# Side-chain changes in a minibinder against an archaeal Toprim domain-containing protein

The target was a Toprim domain-containing protein from Archaea.

Target sequence: MELETVEEWALSLAASKLPVIVEGKRDVSSLKELGVEHVFCLNKEPLYKVIETMASHSKKVVLLTDFDKEGKKLYGVLSSGLSRHGVVVDRFYREWLQKNTEASTIEGLKAT

Starting minibinder: QQQQQQQQGLSEEEQENRAEIERLSPEFDRQLEVFEEHGDKGAAMAEQFKEHRAKIGQNVAALRLLLRVLRAAVRRALQ

A model of the two together, with the target as the first chain:
Amino acid sequence: MELETVEEWALSLAASKLPVIVEGKRDVSSLKELGVEHVFCLNKEPLYKVIETMASHSKKVVLLTDFDKEGKKLYGVLSSGLSRHGVVVDRFYREWLQKNTEASTIEGLKAT
Amino acid sequence: QQQQQQQQGLSEEEQENRAEIERLSPEFDRQLEVFEEHGDKGAAMAEQFKEHRAKIGQNVAALRLLLRVLRAAVRRALQ
């Protein structure tokens, strides 16, 4: 099924069962309302600890940090660290949102 | 008095979720049947919806979303 709407995107993500990392608690709430089950907030922990924790539990993750400058920087750090620990970072879901929406945050997806 | 098996150690939230799944599942089945009847493409896409339904299991939020997506697909197929 080719994704054309945020609802189709969310359904695909929920069905994938992939763990998802987001920046804030409101982002967690937004995704859970869309049916995504395994959503984790960064919680201001050192990023290396988040990376090691995810690596111990998962082989593949989705990173949905904010799409602003700081969120893109966090994405780079997390993506590199997870990859060094053998965790595949899915790029499809993040890149789809960047291409197909103007939302700056995951919470902002509910406005549509 | 007809309520002899609804309370099997589940929390109130869990009971509400199971009731909602029971209510929504027949509607999913009805919409899927309509979708399957619309050509060869309908049958292929129906398999994708069945796969999603199986993966989401008891997730009420995902089931509501699945049904909204399916209903939209059915509407497009009938145009």

All structures and binding outcomes described here were computed rather than measured.

## Binder helices 2 and 3 along the target's N-terminal region

If Q48L+L65Y+V69I were made in the starting design, binding would probably be severely compromised. The binder's Q48, on helix 2, had hydrogen-bonded to the backbone of target M1, while L65 and V69, on helix 3, lay against target E7 and L11. The variant could not be placed reliably on the target. Leucine cannot make that hydrogen bond, and the larger helix 3 residues may have crowded the interface.

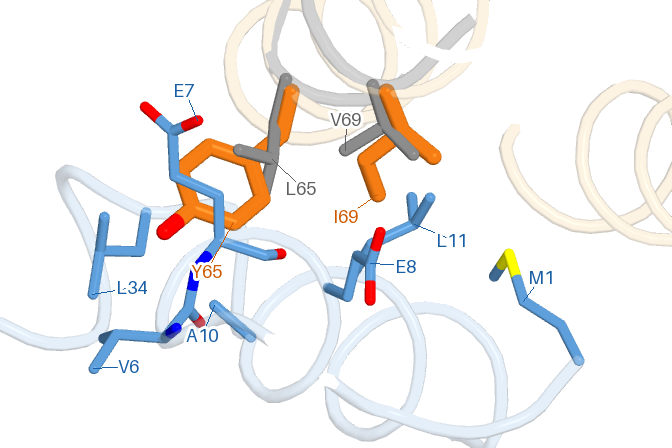
L65Y and V69I laid onto the earlier pose near target E7, E8 and L11, with old side chains gray, new ones orange and target residues blue. In every panel, a dashed line is a polar contact in that particular model; the text counts only contacts that most of the models share.

Following K55F+A61T+L65H, the binder was predicted to bind far less tightly than the starting design, and no dependable complex emerged. Its K55 had rested on target A15, and A61 had skimmed target residues K32 to G35. Replacing L65 with polar histidine beside target L11 may have been costly, although the mutations were not separated.

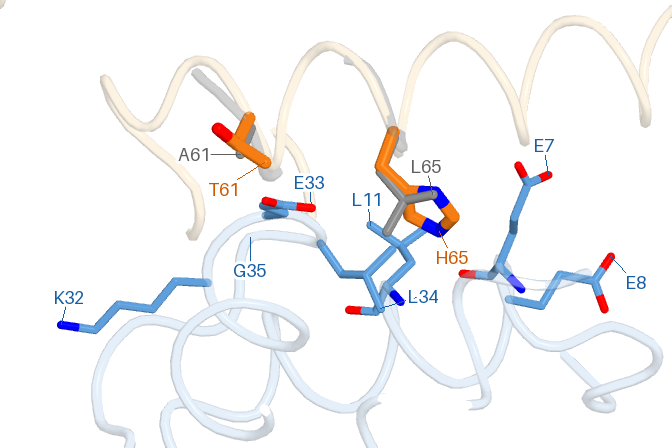
L65H and A61T laid onto the earlier pose, with target L11 and K32 to G35.

Once M45K+H52I+V69Y was introduced, the modelled interaction strengthened, and this variant became the best design so far. On helix 2, M45 had made no lasting contact, whereas K45 formed salt bridges with target E4 and E8. I52 lay against target M1 and L11, where histidine had met L11 and A15. Y69 gave up valine's contact with target L11 but reached T5 and hydrogen-bonded to E8. These gains plausibly outweighed the loss of the salt bridge from binder R68 to target E7, though no single mutation could be credited.

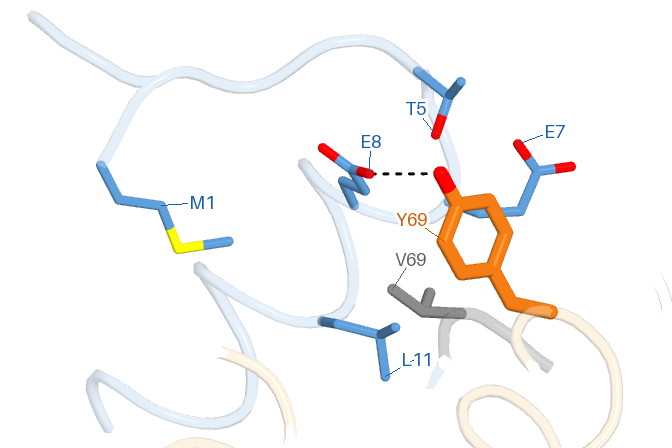
V69Y beside target T5, E7, E8 and L11.

With Q48L+I52L+L66I, binding would probably be much poorer than in that new design. Binder residue 48 still touched target M1, and residue 66, on helix 3, still touched L11. L52 kept target L11 but exchanged M1 for S12. Such modest changes did not explain so large a decline.

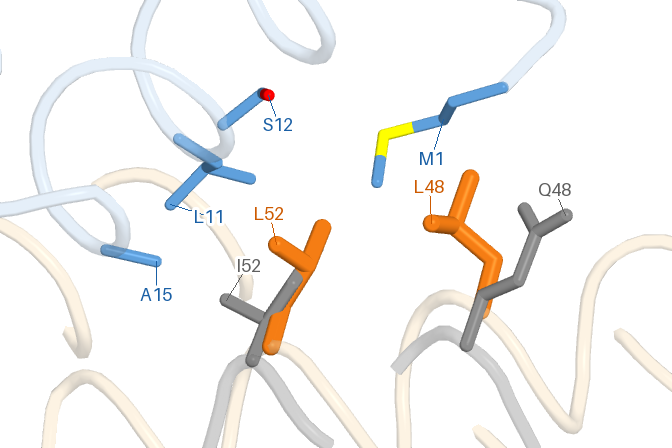
I52L and Q48L with target M1, L11, S12 and A15.

Following Q48E+K55R+L65S, predicted binding was again far weaker. Binder E48 stayed on target M1 and R55 on A15, but the backbone hydrogen bond from position 55 to target K17 disappeared. Serine only grazed target L11 and L34, which L65 had covered. Lost hydrophobic contact and added negative charge near an acidic surface were both plausible causes.

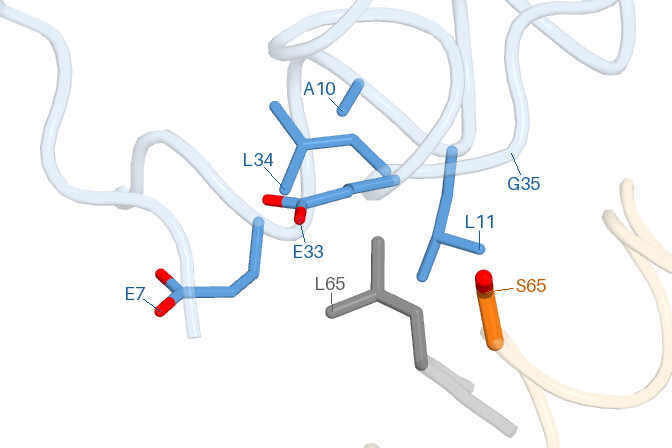
L65S near target E7, L11 and L34.

Once Q48M was introduced alone, the computed interaction strengthened, and the mutation was carried forward. Methionine retained glutamine's contact with target M1 and also reached E8, while binder I52 moved from target M1 to A15. A long, flexible, nonpolar side chain apparently suited the space between M1 and the aliphatic part of E8.

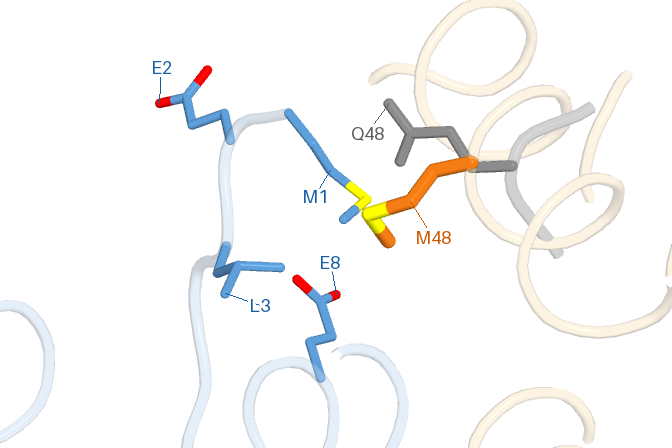
Q48M among target M1, E2, L3 and E8.

## The acidic patch and the surface around target L11

If K45N+I52V+Y69W were made, binding would probably be greatly impaired relative to the M48 design. No credible pose was found. Asparagine lacked the charge that paired binder K45 with target E4 and E8, and valine offered less surface to target L11 and A15. Tryptophan lacked the hydroxyl of Y69, which had been hydrogen-bonding to target T5 and E8. Any of these could have contributed.

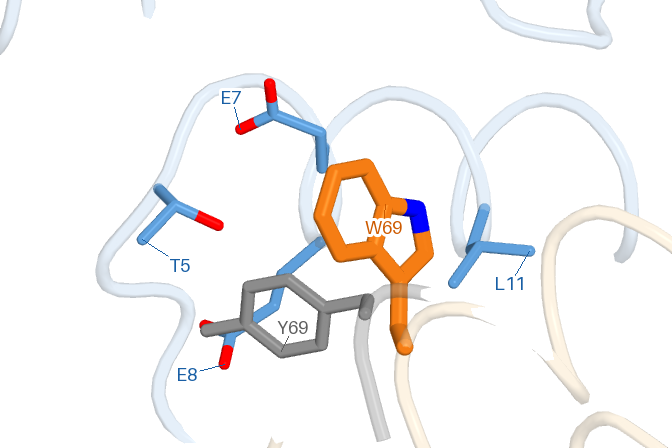
Y69W with target T5, E7, E8 and L11.

Following L65M alone, the binder was expected to bind far less tightly. Leucine had touched both L11 and L34 of the target, whereas methionine touched only L34. Since both are hydrophobic and similar in size, shape seemed to matter: a branched side chain may fit this site better than a flexible, linear one.

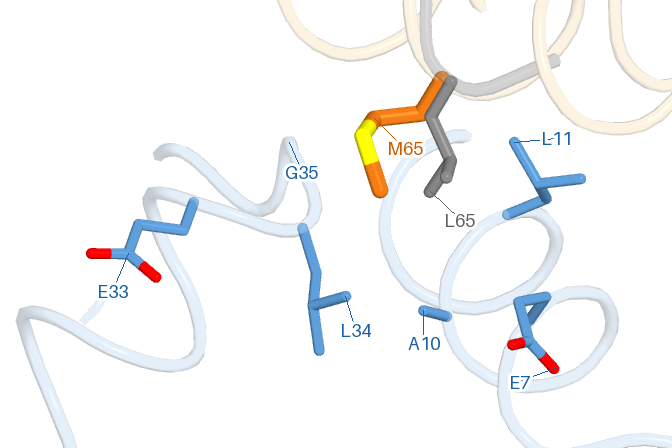
L65M near target L11 and L34.

Once K45R+M48N+F49D was introduced, the predicted interaction weakened sharply and the binder's placement became uncertain. Arginine preserved the charge at position 45, but asparagine removed the nonpolar chain that had spanned target M1 and E8. Binder F49, on helix 2, had lightly touched E8, so an aspartate there may have been repelled.

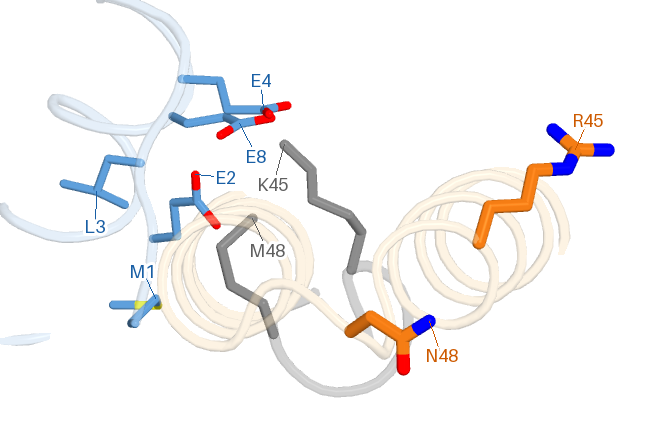
M48N and K45R laid onto the earlier pose beside target M1, E4 and E8.

With N59Y+A61W+L65E, binding would probably be severely compromised. The binder's loop residue N59 had hydrogen-bonded to the backbone of target G35 and touched E37, whereas tyrosine met target K17 instead. W61 lay on target G35, and E65 scarcely reached L11. The binder settled in a different position, losing the contacts of I52 with target A15 and L66 with L11. The added bulk, or a charge on a hydrophobic patch, may have displaced it.

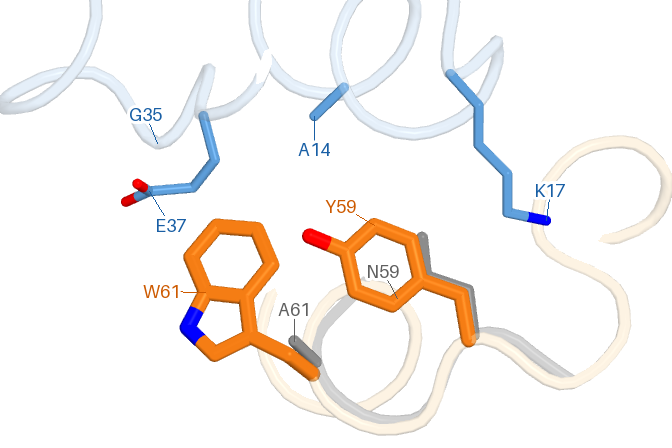
N59Y and A61W near target K17, G35 and E37, with the old binder laid onto the new pose.

Following F49Y alone, the binder was predicted to bind far more weakly, without a trustworthy pose. Phenylalanine had only brushed target E8, so its contacts offered little explanation. The added hydroxyl may have disturbed the neighbouring binder residues K45, M48 and Y69, which all engaged that glutamate.

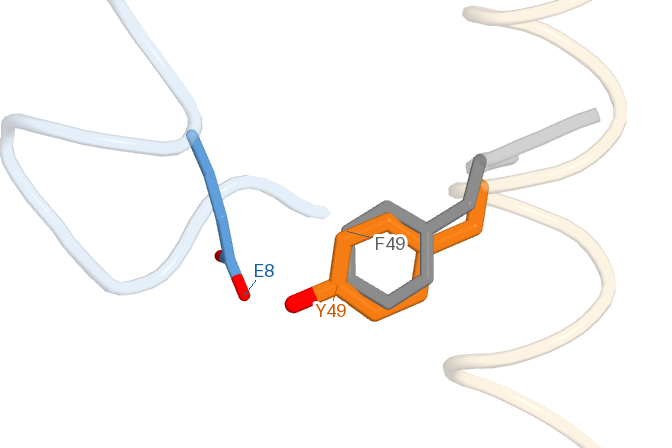
F49Y beside target E8.

Once A61K+L66V+Y69V was introduced, the modelled interaction weakened greatly and the binder was repositioned. K61 made no persistent contact, and the shorter V66 hardly reached target L11. V69 touched target E7, E8 and L11 but could not form tyrosine's hydrogen bonds. A new salt bridge from binder R76 to target E4, in place of one from K41, apparently did not compensate.

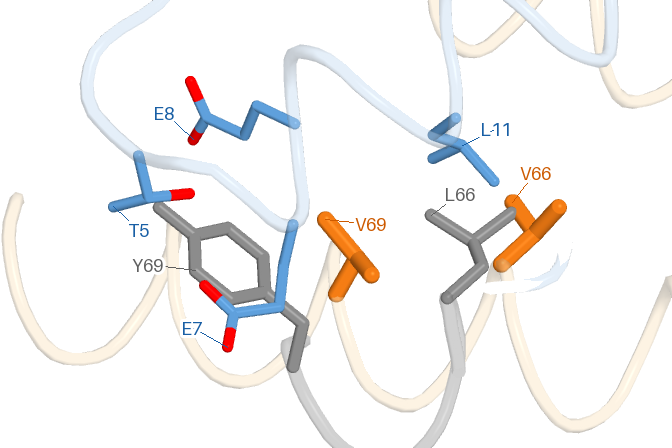
Y69V and L66V with target T5, E7, E8 and L11.

## The junction of helices 2 and 3 and its surroundings

If K55G+Q58T+A61Q were made, binding would probably improve, and this variant replaced the M48 design as the best design so far. Where alanine had only skimmed the target, Q61 hydrogen-bonded to the backbone of K32 and rested on G35. G55 largely withdrew from target A15 and K17, and loop position 58 stayed off the interface. Binder I52 gained target S12, and Y69 took up contact with L11 as L65 lost it. Glutamine's amide, well suited to exposed backbone at a helix end, was a plausible but unisolated source of the gain.

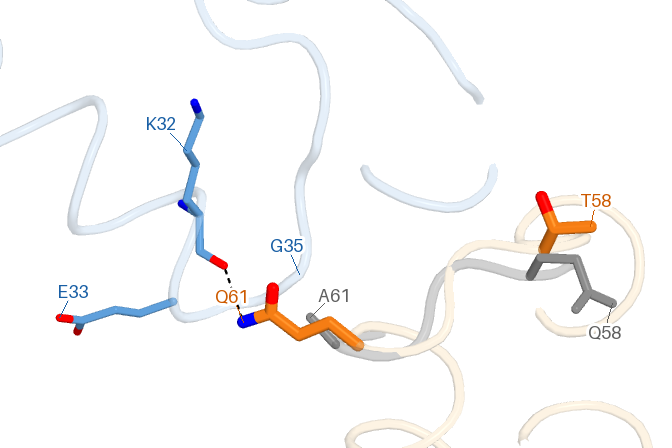
A61Q and Q58T with target K32, E33 and G35.

Following Q3N+E20L+Q31A, predicted binding was weaker than in the Q61 design. These positions lay in the binder's helix 1 and made no sustained target contact before or after mutation. Binder L65 even regained target L11, so the contacts did not account for the result.

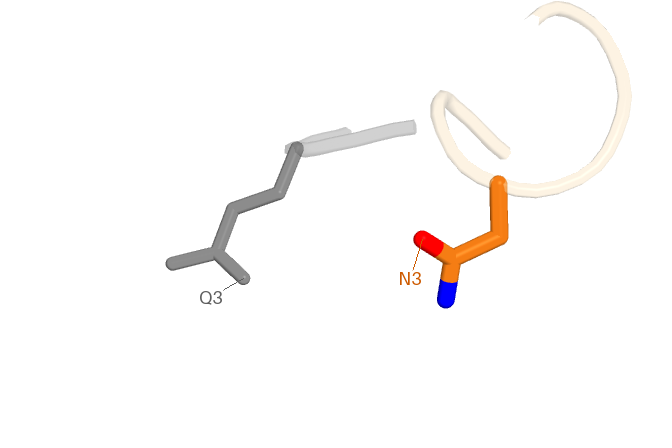
Q3N with the old binder laid onto the new pose and no target residue near enough to be drawn.

Once L65I was introduced, the computed interaction persisted essentially unaltered, and leucine was retained. Isoleucine kept target L34 and added L11, while binder Y69 lost L11. This tolerance was consistent with a preference for branched aliphatic residues, and suggested that contact with L11 from position 65 was not itself decisive.

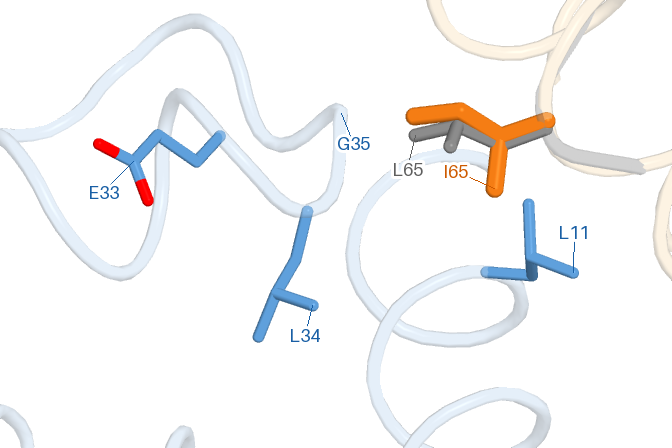
L65I near target L11 and L34.

With K45L+N59H+L65A, binding would probably be drastically reduced, and the variant had no well-defined place on the target. Leucine could not reproduce the salt bridges from binder K45 to target E4 and E8. Histidine may have failed to replace N59 at the target's G35 backbone, and alanine was probably too short to cover L34.

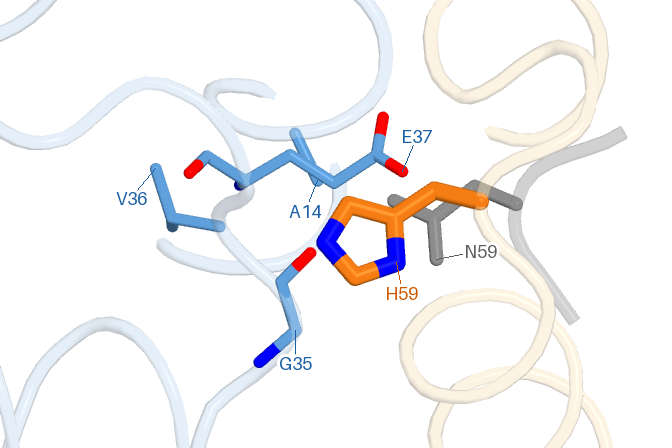
N59H laid onto the earlier pose near target G35, V36 and E37.

Following Q1N+F49Y+L65I, the binder was expected to bind less tightly. Its N-terminal residue remained away from the target, I65 touched target L11 and L34, and Y49 hydrogen-bonded to target E8. However, binder Q61 lost its contact with target G35, and Y69 with L11. Because L65I alone had been neutral and F49Y had been unfavourable in an earlier design, tyrosine was the likeliest cause despite its hydrogen bond.

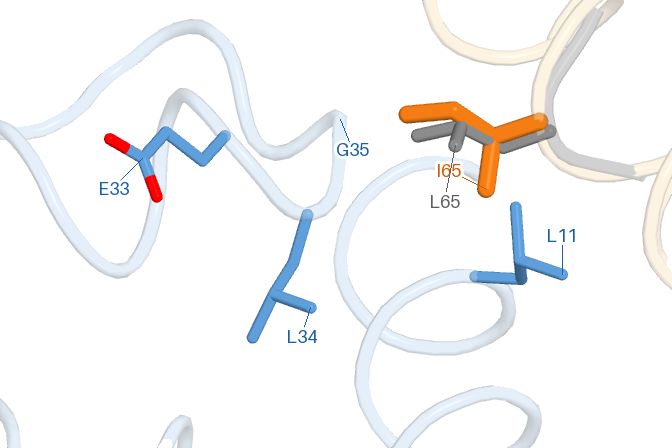
L65I with target L11, E33, L34 and G35.

## The interface as a whole

The best design overall carried M45K+Q48M+H52I+K55G+Q58T+A61Q+V69Y. It was predicted to bind far better than the starting design, with a confidently modelled interface.

Final sequence: QQQQQQQQGLSEEEQENRAEIERLSPEFDRQLEVFEEHGDKGAAKAEMFKEIRAGIGTNVQALRLLLRYLRAAVRRALQ

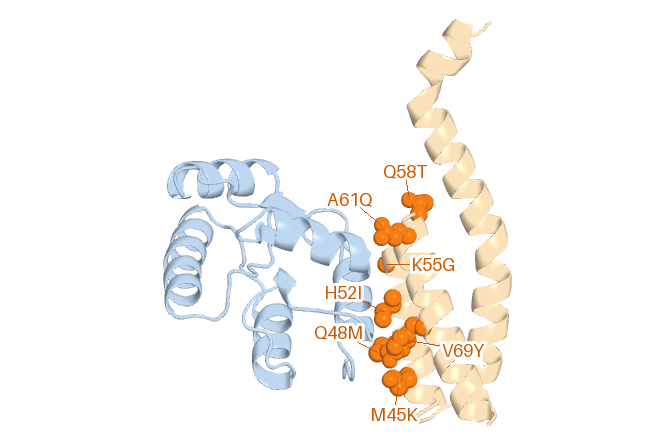
The final complex, with the target pale blue, the binder pale orange and side chains that differ from the start as orange spheres.

At the target's acidic N-terminal region, the predictions favoured lysines at binder positions 41 and 45 against E4 and E8, methionine at 48 between M1 and E8, and tyrosine at 69 hydrogen-bonding to T5 and E8. Across target L11, A15 and L34, they favoured branched aliphatic residues: I52, I56, L66, and leucine or isoleucine at 65. At the edge, they favoured the amides N59 and Q61 against the backbone of target G35 and K32. Only the preferences at 48, 49 and 65 rested on single mutations; the others were inferred from combined mutations or contacts.

The clearest changes to avoid were methionine at binder position 65 and tyrosine in place of F49. Small, polar or aromatic residues at 65, acidic residues near target E8, and loss of the charge at 45 appeared only in combinations, but each accompanied much weaker predicted binding.